The surface this binder covers is built around a loop bearing a proline, a phenylalanine and an arginine, with nearby strand residues, a second loop and part of a helix completing the site. It belongs to a DUF3022 family protein from Burkholderiaceae.

Target sequence: MARPPFLFNDPLREHLARVISDLLPETAHFTDTQTEGGHPALRIDWTVSPFSRRHSKVTLDVVFVDSSLARYAAAPLNERARAEAVLRAYVEAVIGSMEEQYALGKETEPVSEVELGREFA

The starting design is a helical minibinder of 88 residues: MALSEEERKARLAELQEELWELGDEFERRVADPRRPLSKEEIREHYRRMSEVGHEIERAKSEEDEEESRQALVRAEKLLREARAALRR

This is the structural model for those sequences.
Amino acid sequence: MARPPFLFNDPLREHLARVISDLLPETAHFTDTQTEGGHPALRIDWTVSPFSRRHSKVTLDVVFVDSSLARYAAAPLNERARAEAVLRAYVEAVIGSMEEQYALGKETEPVSEVELGREFA
Amino acid sequence: MALSEEERKARLAELQEELWELGDEFERRVADPRRPLSKEEIREHYRRMSEVGHEIERAKSEEDEEESRQALVRAEKLLREARAALRR
């Protein structure tokens, strides 16, 4: 199985992308990025409703605010595992919401953002 | 026994069209008040058809010919399963 979409300069975000990769189709593309405000982010691109003639390419930015990524990096392994569970729960909920909206015939936003602060780390 | 690259591309185009036809059928099925689907059933049909679409995407984009062929085989199987599930 070849999954080409991990394009990272930051090994920490690469690891976090791998933590959530099974929540997304294998064609999903993961990159690190930064918001205009300078917050590190994990960017995820994939196709919603690929069976529809009106399918859409969407982007989800997972933004690490309030120095949460730095706190994750400094945390012991058990605290990292807790943070990773939070990340998975947030991403799963956002993906599920986007897919439900498509199943009900609603337009989705082409770019969405979720912020992870002290609840993450 | 492998299809040529040209044959594989043609087959993928056929599968894509078949999947779009199934998507159209899904929309009609959701709208049919005589045999209503639950939210859970709608989500499951969505999931099955999405899986087919993502395998077709993978087959089209994969540089490794053998991986592309395997994705095509998976897409055909998943499409048959998705179609059967919708027509139950």
């Amino acid at each position: 199985m070849a999954r080409p979409p991990f394009l990272f300069n930051d090994p920490l975000r690469e690891h976090l992308a791998r933590v959530i990769s099974d929540l997304l189709p294998e064609t999903a593309h993961f990159t690190d990025t930064q918001t205009e405000g300078g917050h590190p982010a994990l960017r995820i691109d994939w196709t919603v409703s690929p069976f529809s003639r009106r399918h859409s390419k969407v982007t989800l930015d997972v933004v690490f605010v309030d120095s949460s990524l730095a706190r994750y990096a400094a945390a012991p392994l058990n605290e990292r595992a807790r943070a990773e569970a939070v990340l998975r729960a947030y991403v799963e909920a956002v993906i599920g919401s986007m897919e439900e909206q498509y199943a009900l015939g609603k337009e989705t936003e082409p770019v969405s953002e979720v912020e992870l602060g002290r609840e993450f780390a | 026994m492998a299809l040529s690259e040209e044959e594989r591309k043609a087959r993928l185009a056929e599968l894509q069209e078949e999947l779009w036809e199934l998507g159209d059928e899904f929309e009609r099925r959701v709208a049919d008040p005589r045999r209503p689907l639950s939210k859970e059933e709608i989500r499951e049909h969505y999931r099955r058809m999405s899986e087919v679409g993502h395998e077709i995407e993978r087959a089209k984009s994969e540089e490794d010919e053998e991986e592309s062929r395997q994705a095509l085989v998976r897409a055909e199987k998943l499409l048959r399963e998705a179609r059967a599930a919708l027509r139950r």

All structures and effects on binding described here are computed, not measured. Each variant makes its substitutions in the incumbent, the best binder design so far.

Could Ser50→Val give the binder a tighter hold on the target? No, the predicted hold is looser. Ser50, in the binder's second helix, rests against target Pro50. Valine might seem a good partner for a proline ring, but its branched side chain may be too bulky here. The variant cannot be placed reliably on the target, so that remains an inference, and the starting design stays.

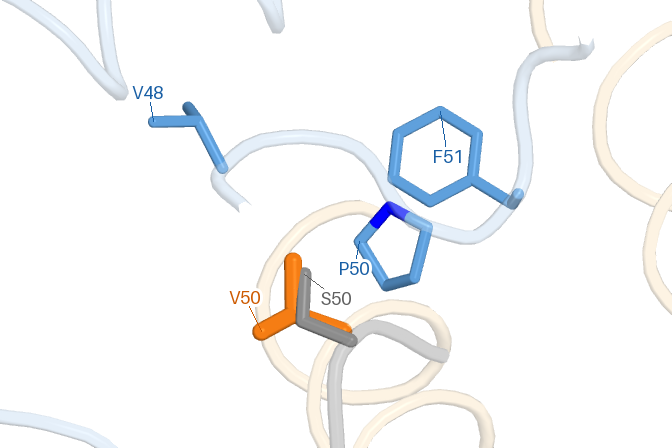
Ser50→Val, with the old side chain gray, the new one orange, and target Val48, Pro50 and Phe51 blue. Only one of the repeated predictions is pictured each time, with dashes for its possible hydrogen bonds; the description keeps to bonds found in a majority of the models.

Does the variant with Met49→Arg and Glu57→Ser lose affinity for the target? Yes, a large loss is predicted. In the binder's second helix, Met49 lies against target Phe51, and Glu57 hydrogen bonds to target Thr27 and Thr47. Arginine brings charge to a nonpolar contact, while serine is probably too short to reach the threonines. No dependable binding geometry emerges, and either change could be responsible.

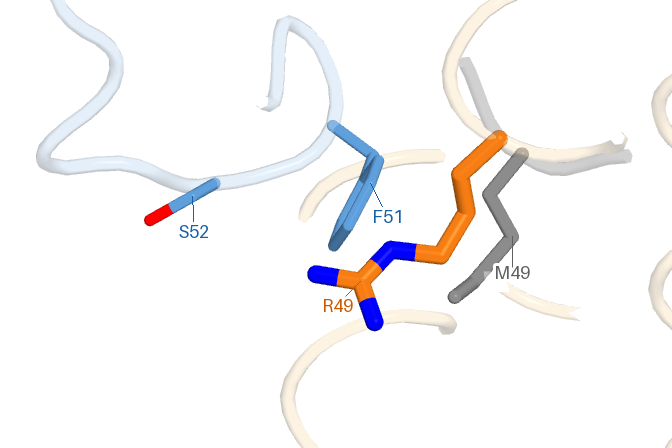
Met49→Arg, overlaid on the earlier design's pose, with target Phe51 and Ser52.

Relative to the incumbent, is the Val30→Lys variant a tighter or a looser binder? Tighter, by prediction. Val30, in the binder's first helix, has no lasting contact with the target, whereas the longer lysine just reaches target Ala103 and Gly105. Binder Ile42 also settles against target Ala103 and Leu104, and this added nonpolar packing may matter more than the lysine's own light touch. Lys30 is carried forward.

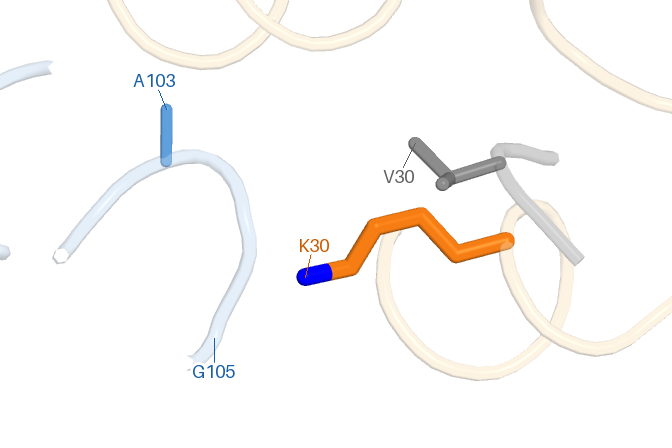
Val30→Lys with target Ala103 and Gly105.

Do Glu17→Ile and Lys30→Arg render the binder less effective at binding the target? Yes, it is modelled as less effective. Arg30 hydrogen bonds to the backbone of target Ala103 and leans on target Leu104. Isoleucine, however, cannot keep the salt bridge from Glu17, in the first helix, to target Arg53, and binder Tyr46 loses a hydrogen bond to target Ser49. These polar losses seem to outweigh the gains.

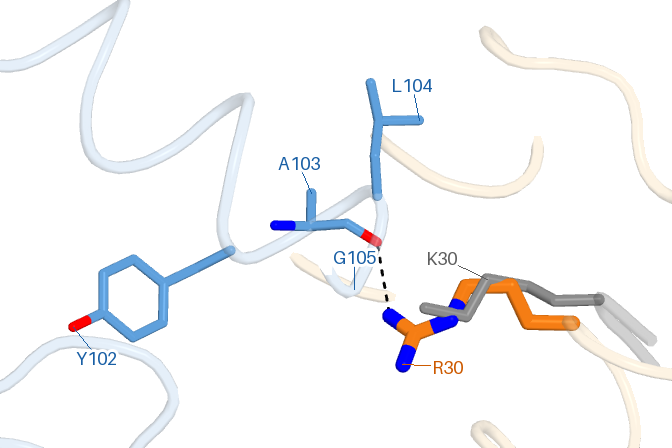
Lys30→Arg with target Tyr102, Ala103, Leu104 and Gly105.

Could Arg43→Ile and Gly53→Phe tighten the binder's hold? No, the computed hold is far looser. In the second helix, binder Arg43 forms a salt bridge with target Glu100, and Gly53 grazes target Pro50. Isoleucine removes the charge, and a phenyl ring may not fit where there was no side chain. With no trustworthy model of the complex, the two effects cannot be separated.

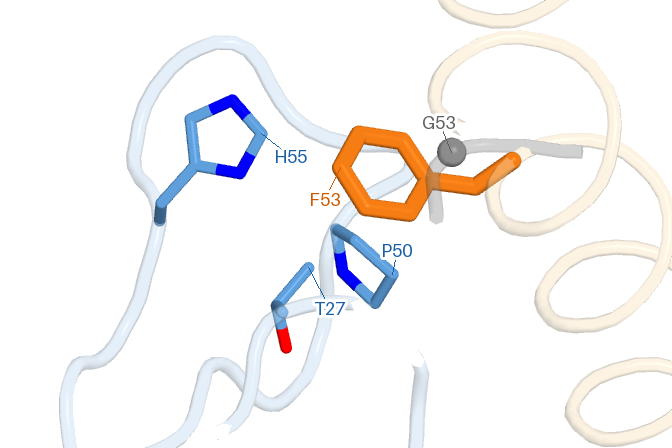
Gly53→Phe with target Thr27, Pro50 and His55.

Does the variant with Trp20→Ile and Tyr46→Met lose affinity? Yes, predicted affinity falls steeply. Ile20, in the first helix, keeps the tryptophan's contacts with target Ser52 and Arg53 and adds target Phe51. Tyr46, in the second, hydrogen bonds to the side chain and backbone of target Ser49 and nestles among target Phe51, Tyr102 and Ala103; methionine retains only Phe51 and Ala103. Binder Phe26 and Ile42 also lose their target contacts, suggesting that the damage spreads beyond the substituted positions.

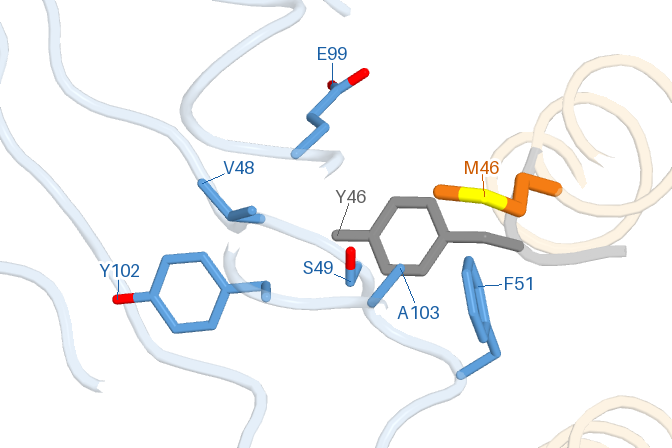
Tyr46→Met with target Val48, Ser49, Phe51, Glu99, Tyr102 and Ala103.

Compared with the incumbent, does the variant with Trp20→Tyr and Gly23→Thr bind more tightly or more loosely? Much more loosely, the prediction says. Binder Trp20 covers target Ser52 and Arg53, while Gly23, a helical turn away, brushes target Phe51. Tyrosine preserves an aromatic ring, but threonine adds a branched side chain that may crowd the target loop. The variant finds no convincing position on the target, so the cause stays uncertain.

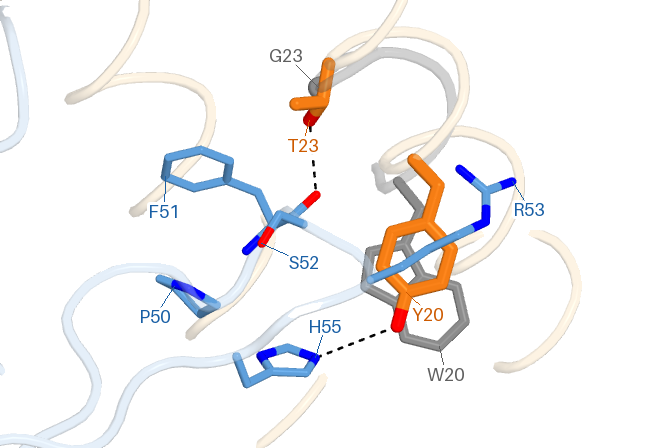
Trp20→Tyr and Gly23→Thr with target Pro50, Phe51, Ser52, Arg53 and His55.

Do Lys30→Trp and Glu57→His make the binder less effective? Yes, it is expected to be far less effective. A bulky ring replaces the flexible lysine beside target Ala103 and Gly105, and histidine replaces the carboxylate that accepts hydrogen bonds from target Thr27 and Thr47. Both patches could suffer, though the modelled complex is too uncertain to show how.

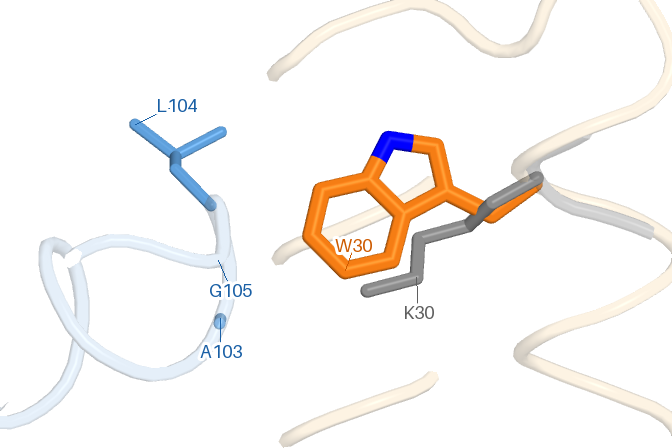
Lys30→Trp with target Ala103, Leu104 and Gly105.

Could Glu17→Ala and Tyr46→Met give the binder a firmer grip? No, the predicted grip is weaker. Alanine gives up the salt bridge to target Arg53. Methionine still touches target Phe51, Tyr102 and Ala103, but has no hydroxyl to offer target Ser49. Binder Phe26 also parts from target Phe51, and binder Ile42 from target Leu104. Nonpolar contact alone seems a poor replacement for the lost polar bonds.

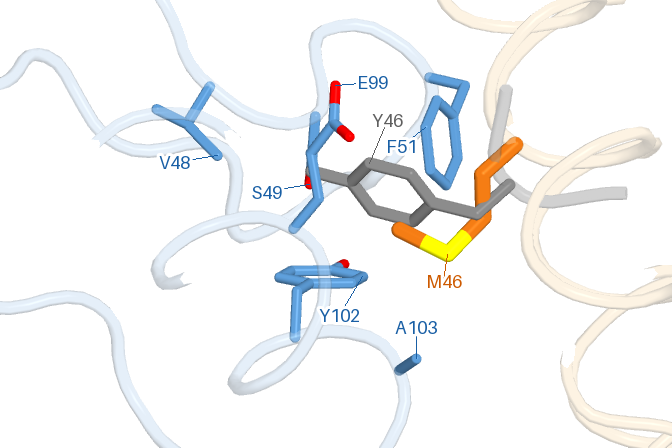
Tyr46→Met among target Val48, Ser49, Phe51, Glu99, Tyr102 and Ala103.

Does the variant with Tyr46→Met and Glu57→Trp lose affinity for the target? Yes, computed affinity drops sharply. The pair removes the binder side chains that hydrogen bond to target Ser49, Thr27 and Thr47. Losing both anchors together plausibly explains why no reliable bound arrangement is found.

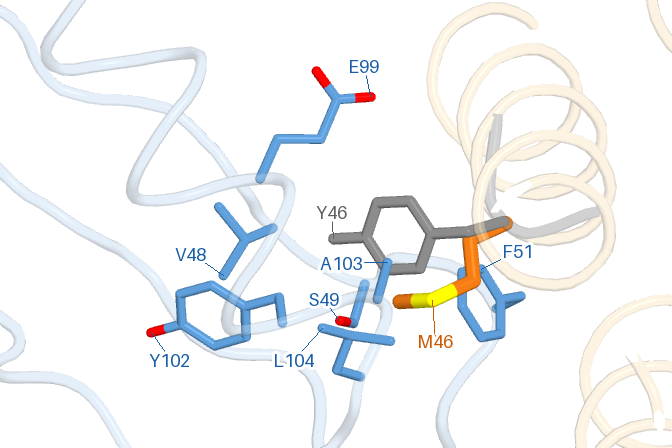
Tyr46→Met, overlaid on the earlier design's pose, with target residues including Ser49, Phe51, Tyr102 and Ala103.

Relative to the incumbent, is the variant with Met49→Leu and Lys60→Gln a tighter or a looser binder? Tighter, as modelled. Leucine lies against target Phe51 just as methionine does, and position 60, late in the binder's second helix, makes no persistent target contact before or after. The less flexible leucine may fit the ring better, but the contacts do not explain the gain. Both substitutions join the incumbent.

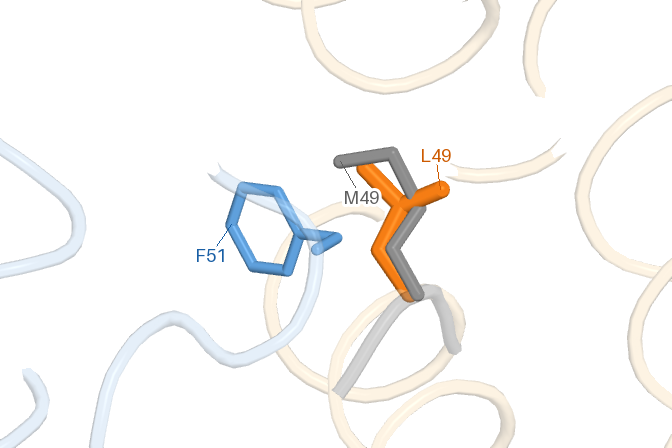
Met49→Leu with target Phe51.

Do Trp20→Ile and Glu57→Trp render the binder less effective? Yes, far less effective by prediction. In the incumbent, Glu57 adds a salt bridge with target Lys57 to its bonds with target Thr27 and Thr47, a network that tryptophan cannot reproduce. Isoleucine meanwhile offers less surface to target Ser52 and Arg53. The variant's placement is too doubtful for new contacts to be read.

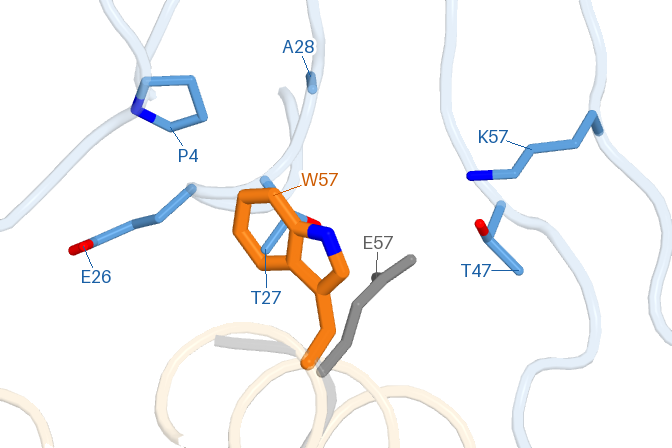
Glu57→Trp, overlaid on the earlier design's pose, with target residues including Thr27, Thr47 and Lys57.

Could Trp20→Thr and Arg43→Leu give the binder a tighter hold? No, the modelled hold is much looser. The small threonine loses touch with target Ser52 and Arg53, and leucine puts no steady contact in place of the salt bridge to target Glu100. The binder shifts, its Ile42 leaving target Ala103 and Leu104 and its Tyr46 releasing the backbone of target Ser49. The original pair probably helps set the binder's orientation.

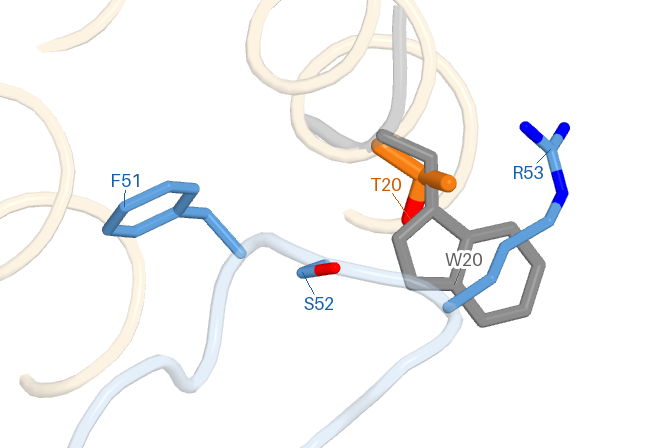
Trp20→Thr with target Phe51, Ser52 and Arg53.

Does the variant with Leu49→Met and Glu57→Trp lose affinity? Yes, the predicted loss is large. The restored methionine still meets target Phe51. Tryptophan lies across target Thr47, Pro50 and His55, but forfeits the hydrogen bonds to the target threonines and the salt bridge to target Lys57. Binder His54 also loses its bond to the backbone of target Thr47. The lost polar network is the likelier cause, although undoing Leu49 may contribute.

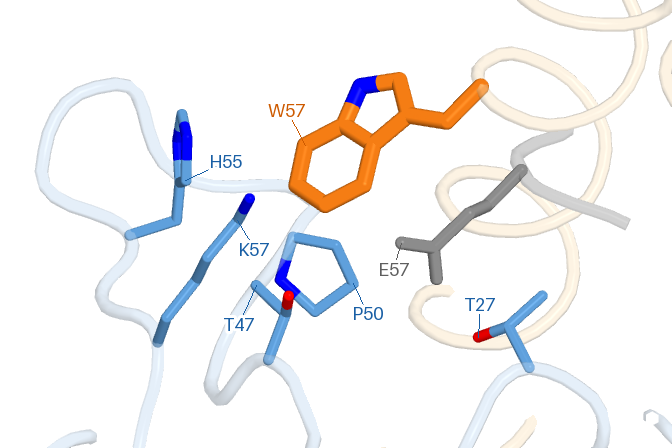
Glu57→Trp with target Thr27, Thr47, Pro50, His55 and Lys57.

Next to the incumbent, is the variant with Glu21→Asp and Glu62→Gln a tighter or a looser binder? Neither; predicted affinity is about the same. In the first helix, Asp21 turns a glancing contact with target Arg53 into a salt bridge, and binder Glu17 regains its own bridge to that arginine. In a binder loop, Gln62 drops faint contacts with target Ala2 and Arg3. Extra charge pairs on one arginine may add little, and the incumbent stays.

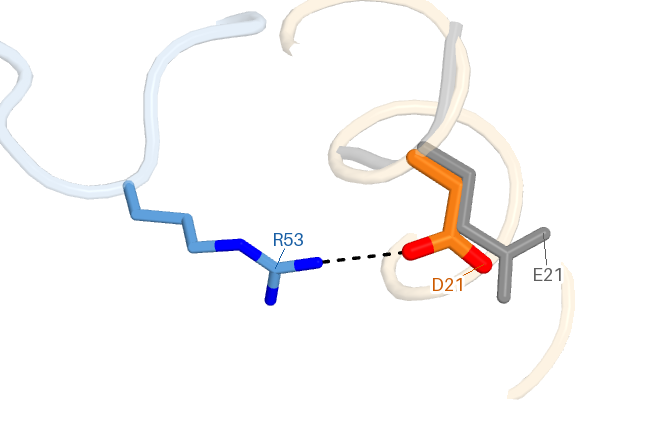
Glu21→Asp with target Arg53.

Do Trp20→Tyr and Arg58→His leave the binder less effective at binding? No, it is predicted to be more effective. Tyr20 keeps target Ser52 and Arg53 and also reaches target Phe51, while binder Glu17 again pairs with target Arg53. His58, in the second helix, stays against target Glu26 without the arginine's salt bridge. Both substitutions are kept, and neither can take sole credit. Since tyrosine is accommodated here, Gly23→Thr becomes the likelier cause of the loss in its earlier pairing.

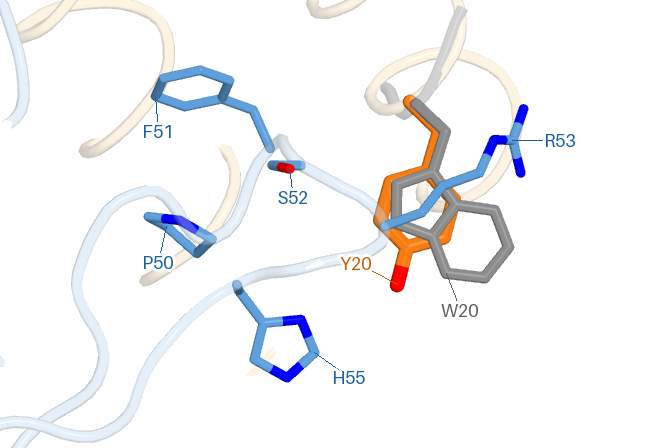
Trp20→Tyr with target Pro50, Phe51, Ser52, Arg53 and His55.

Could Arg34→Ser and Arg43→Val give the binder a tighter hold on the target? Yes, the computed hold is tighter. Position 34, in a binder loop, has no stable target contact in either form. Val43 still touches target Glu100 without the salt bridge, and binder Arg47 gains a bridge to target Glu99, which may compensate. Arg43 is thus dispensable here, so the earlier losses with isoleucine and leucine may reflect their shapes or their accompanying substitutions. Both changes are carried forward.

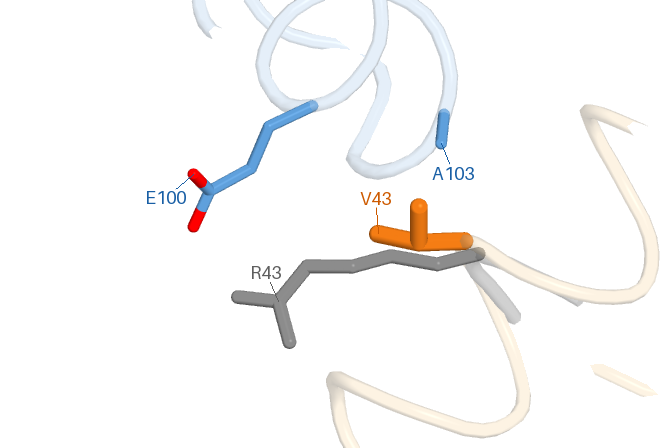
Arg43→Val with target Glu100 and Ala103.

This variant is the best overall and is predicted to bind far better than the starting design. It carries Trp20→Tyr, Val30→Lys, Arg34→Ser, Arg43→Val, Met49→Leu, Arg58→His and Lys60→Gln.

Final sequence: MALSEEERKARLAELQEELYELGDEFERRKADPSRPLSKEEIVEHYRRLSEVGHEIEHAQSEEDEEESRQALVRAEKLLREARAALRR

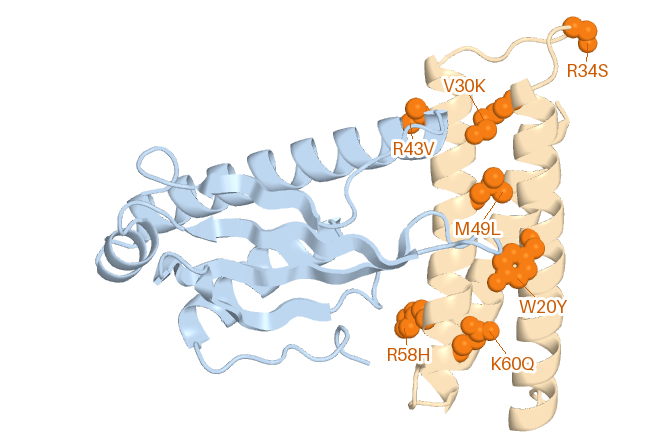
The final complex, with the target pale blue, the binder pale orange and side chains that differ from the start as orange spheres.

The predictions favor a binder that surrounds target Phe51 with aromatic and aliphatic side chains, here Leu19, Tyr20, Phe26, Tyr46 and Leu49. They also favor polar anchors: tyrosine at binder position 46 for target Ser49, and glutamate at 57 for target Thr27 and Thr47, with binder His54 bonding to the backbone nearby. Every variant replacing Tyr46 or Glu57 fares worse, though always with a second substitution present.

Around that core, the favored design offers Glu17 to target Arg53 and Arg47 to target Glu99. Lysine at binder position 30, the only improvement tested alone, reaches the backbone of target Ala103, while the nonpolar Ile42 covers target Ala103 and Leu104. Salt bridges from binder positions 43 and 58 appear optional.

The predictions argue against trading the polar anchors for nonpolar bulk and, more tentatively, against a charge at binder position 49 or a small side chain at 20. They favor keeping binder Gly23, Ser50 and Gly53 small, probably because target Pro50 and Phe51 leave little room beside them.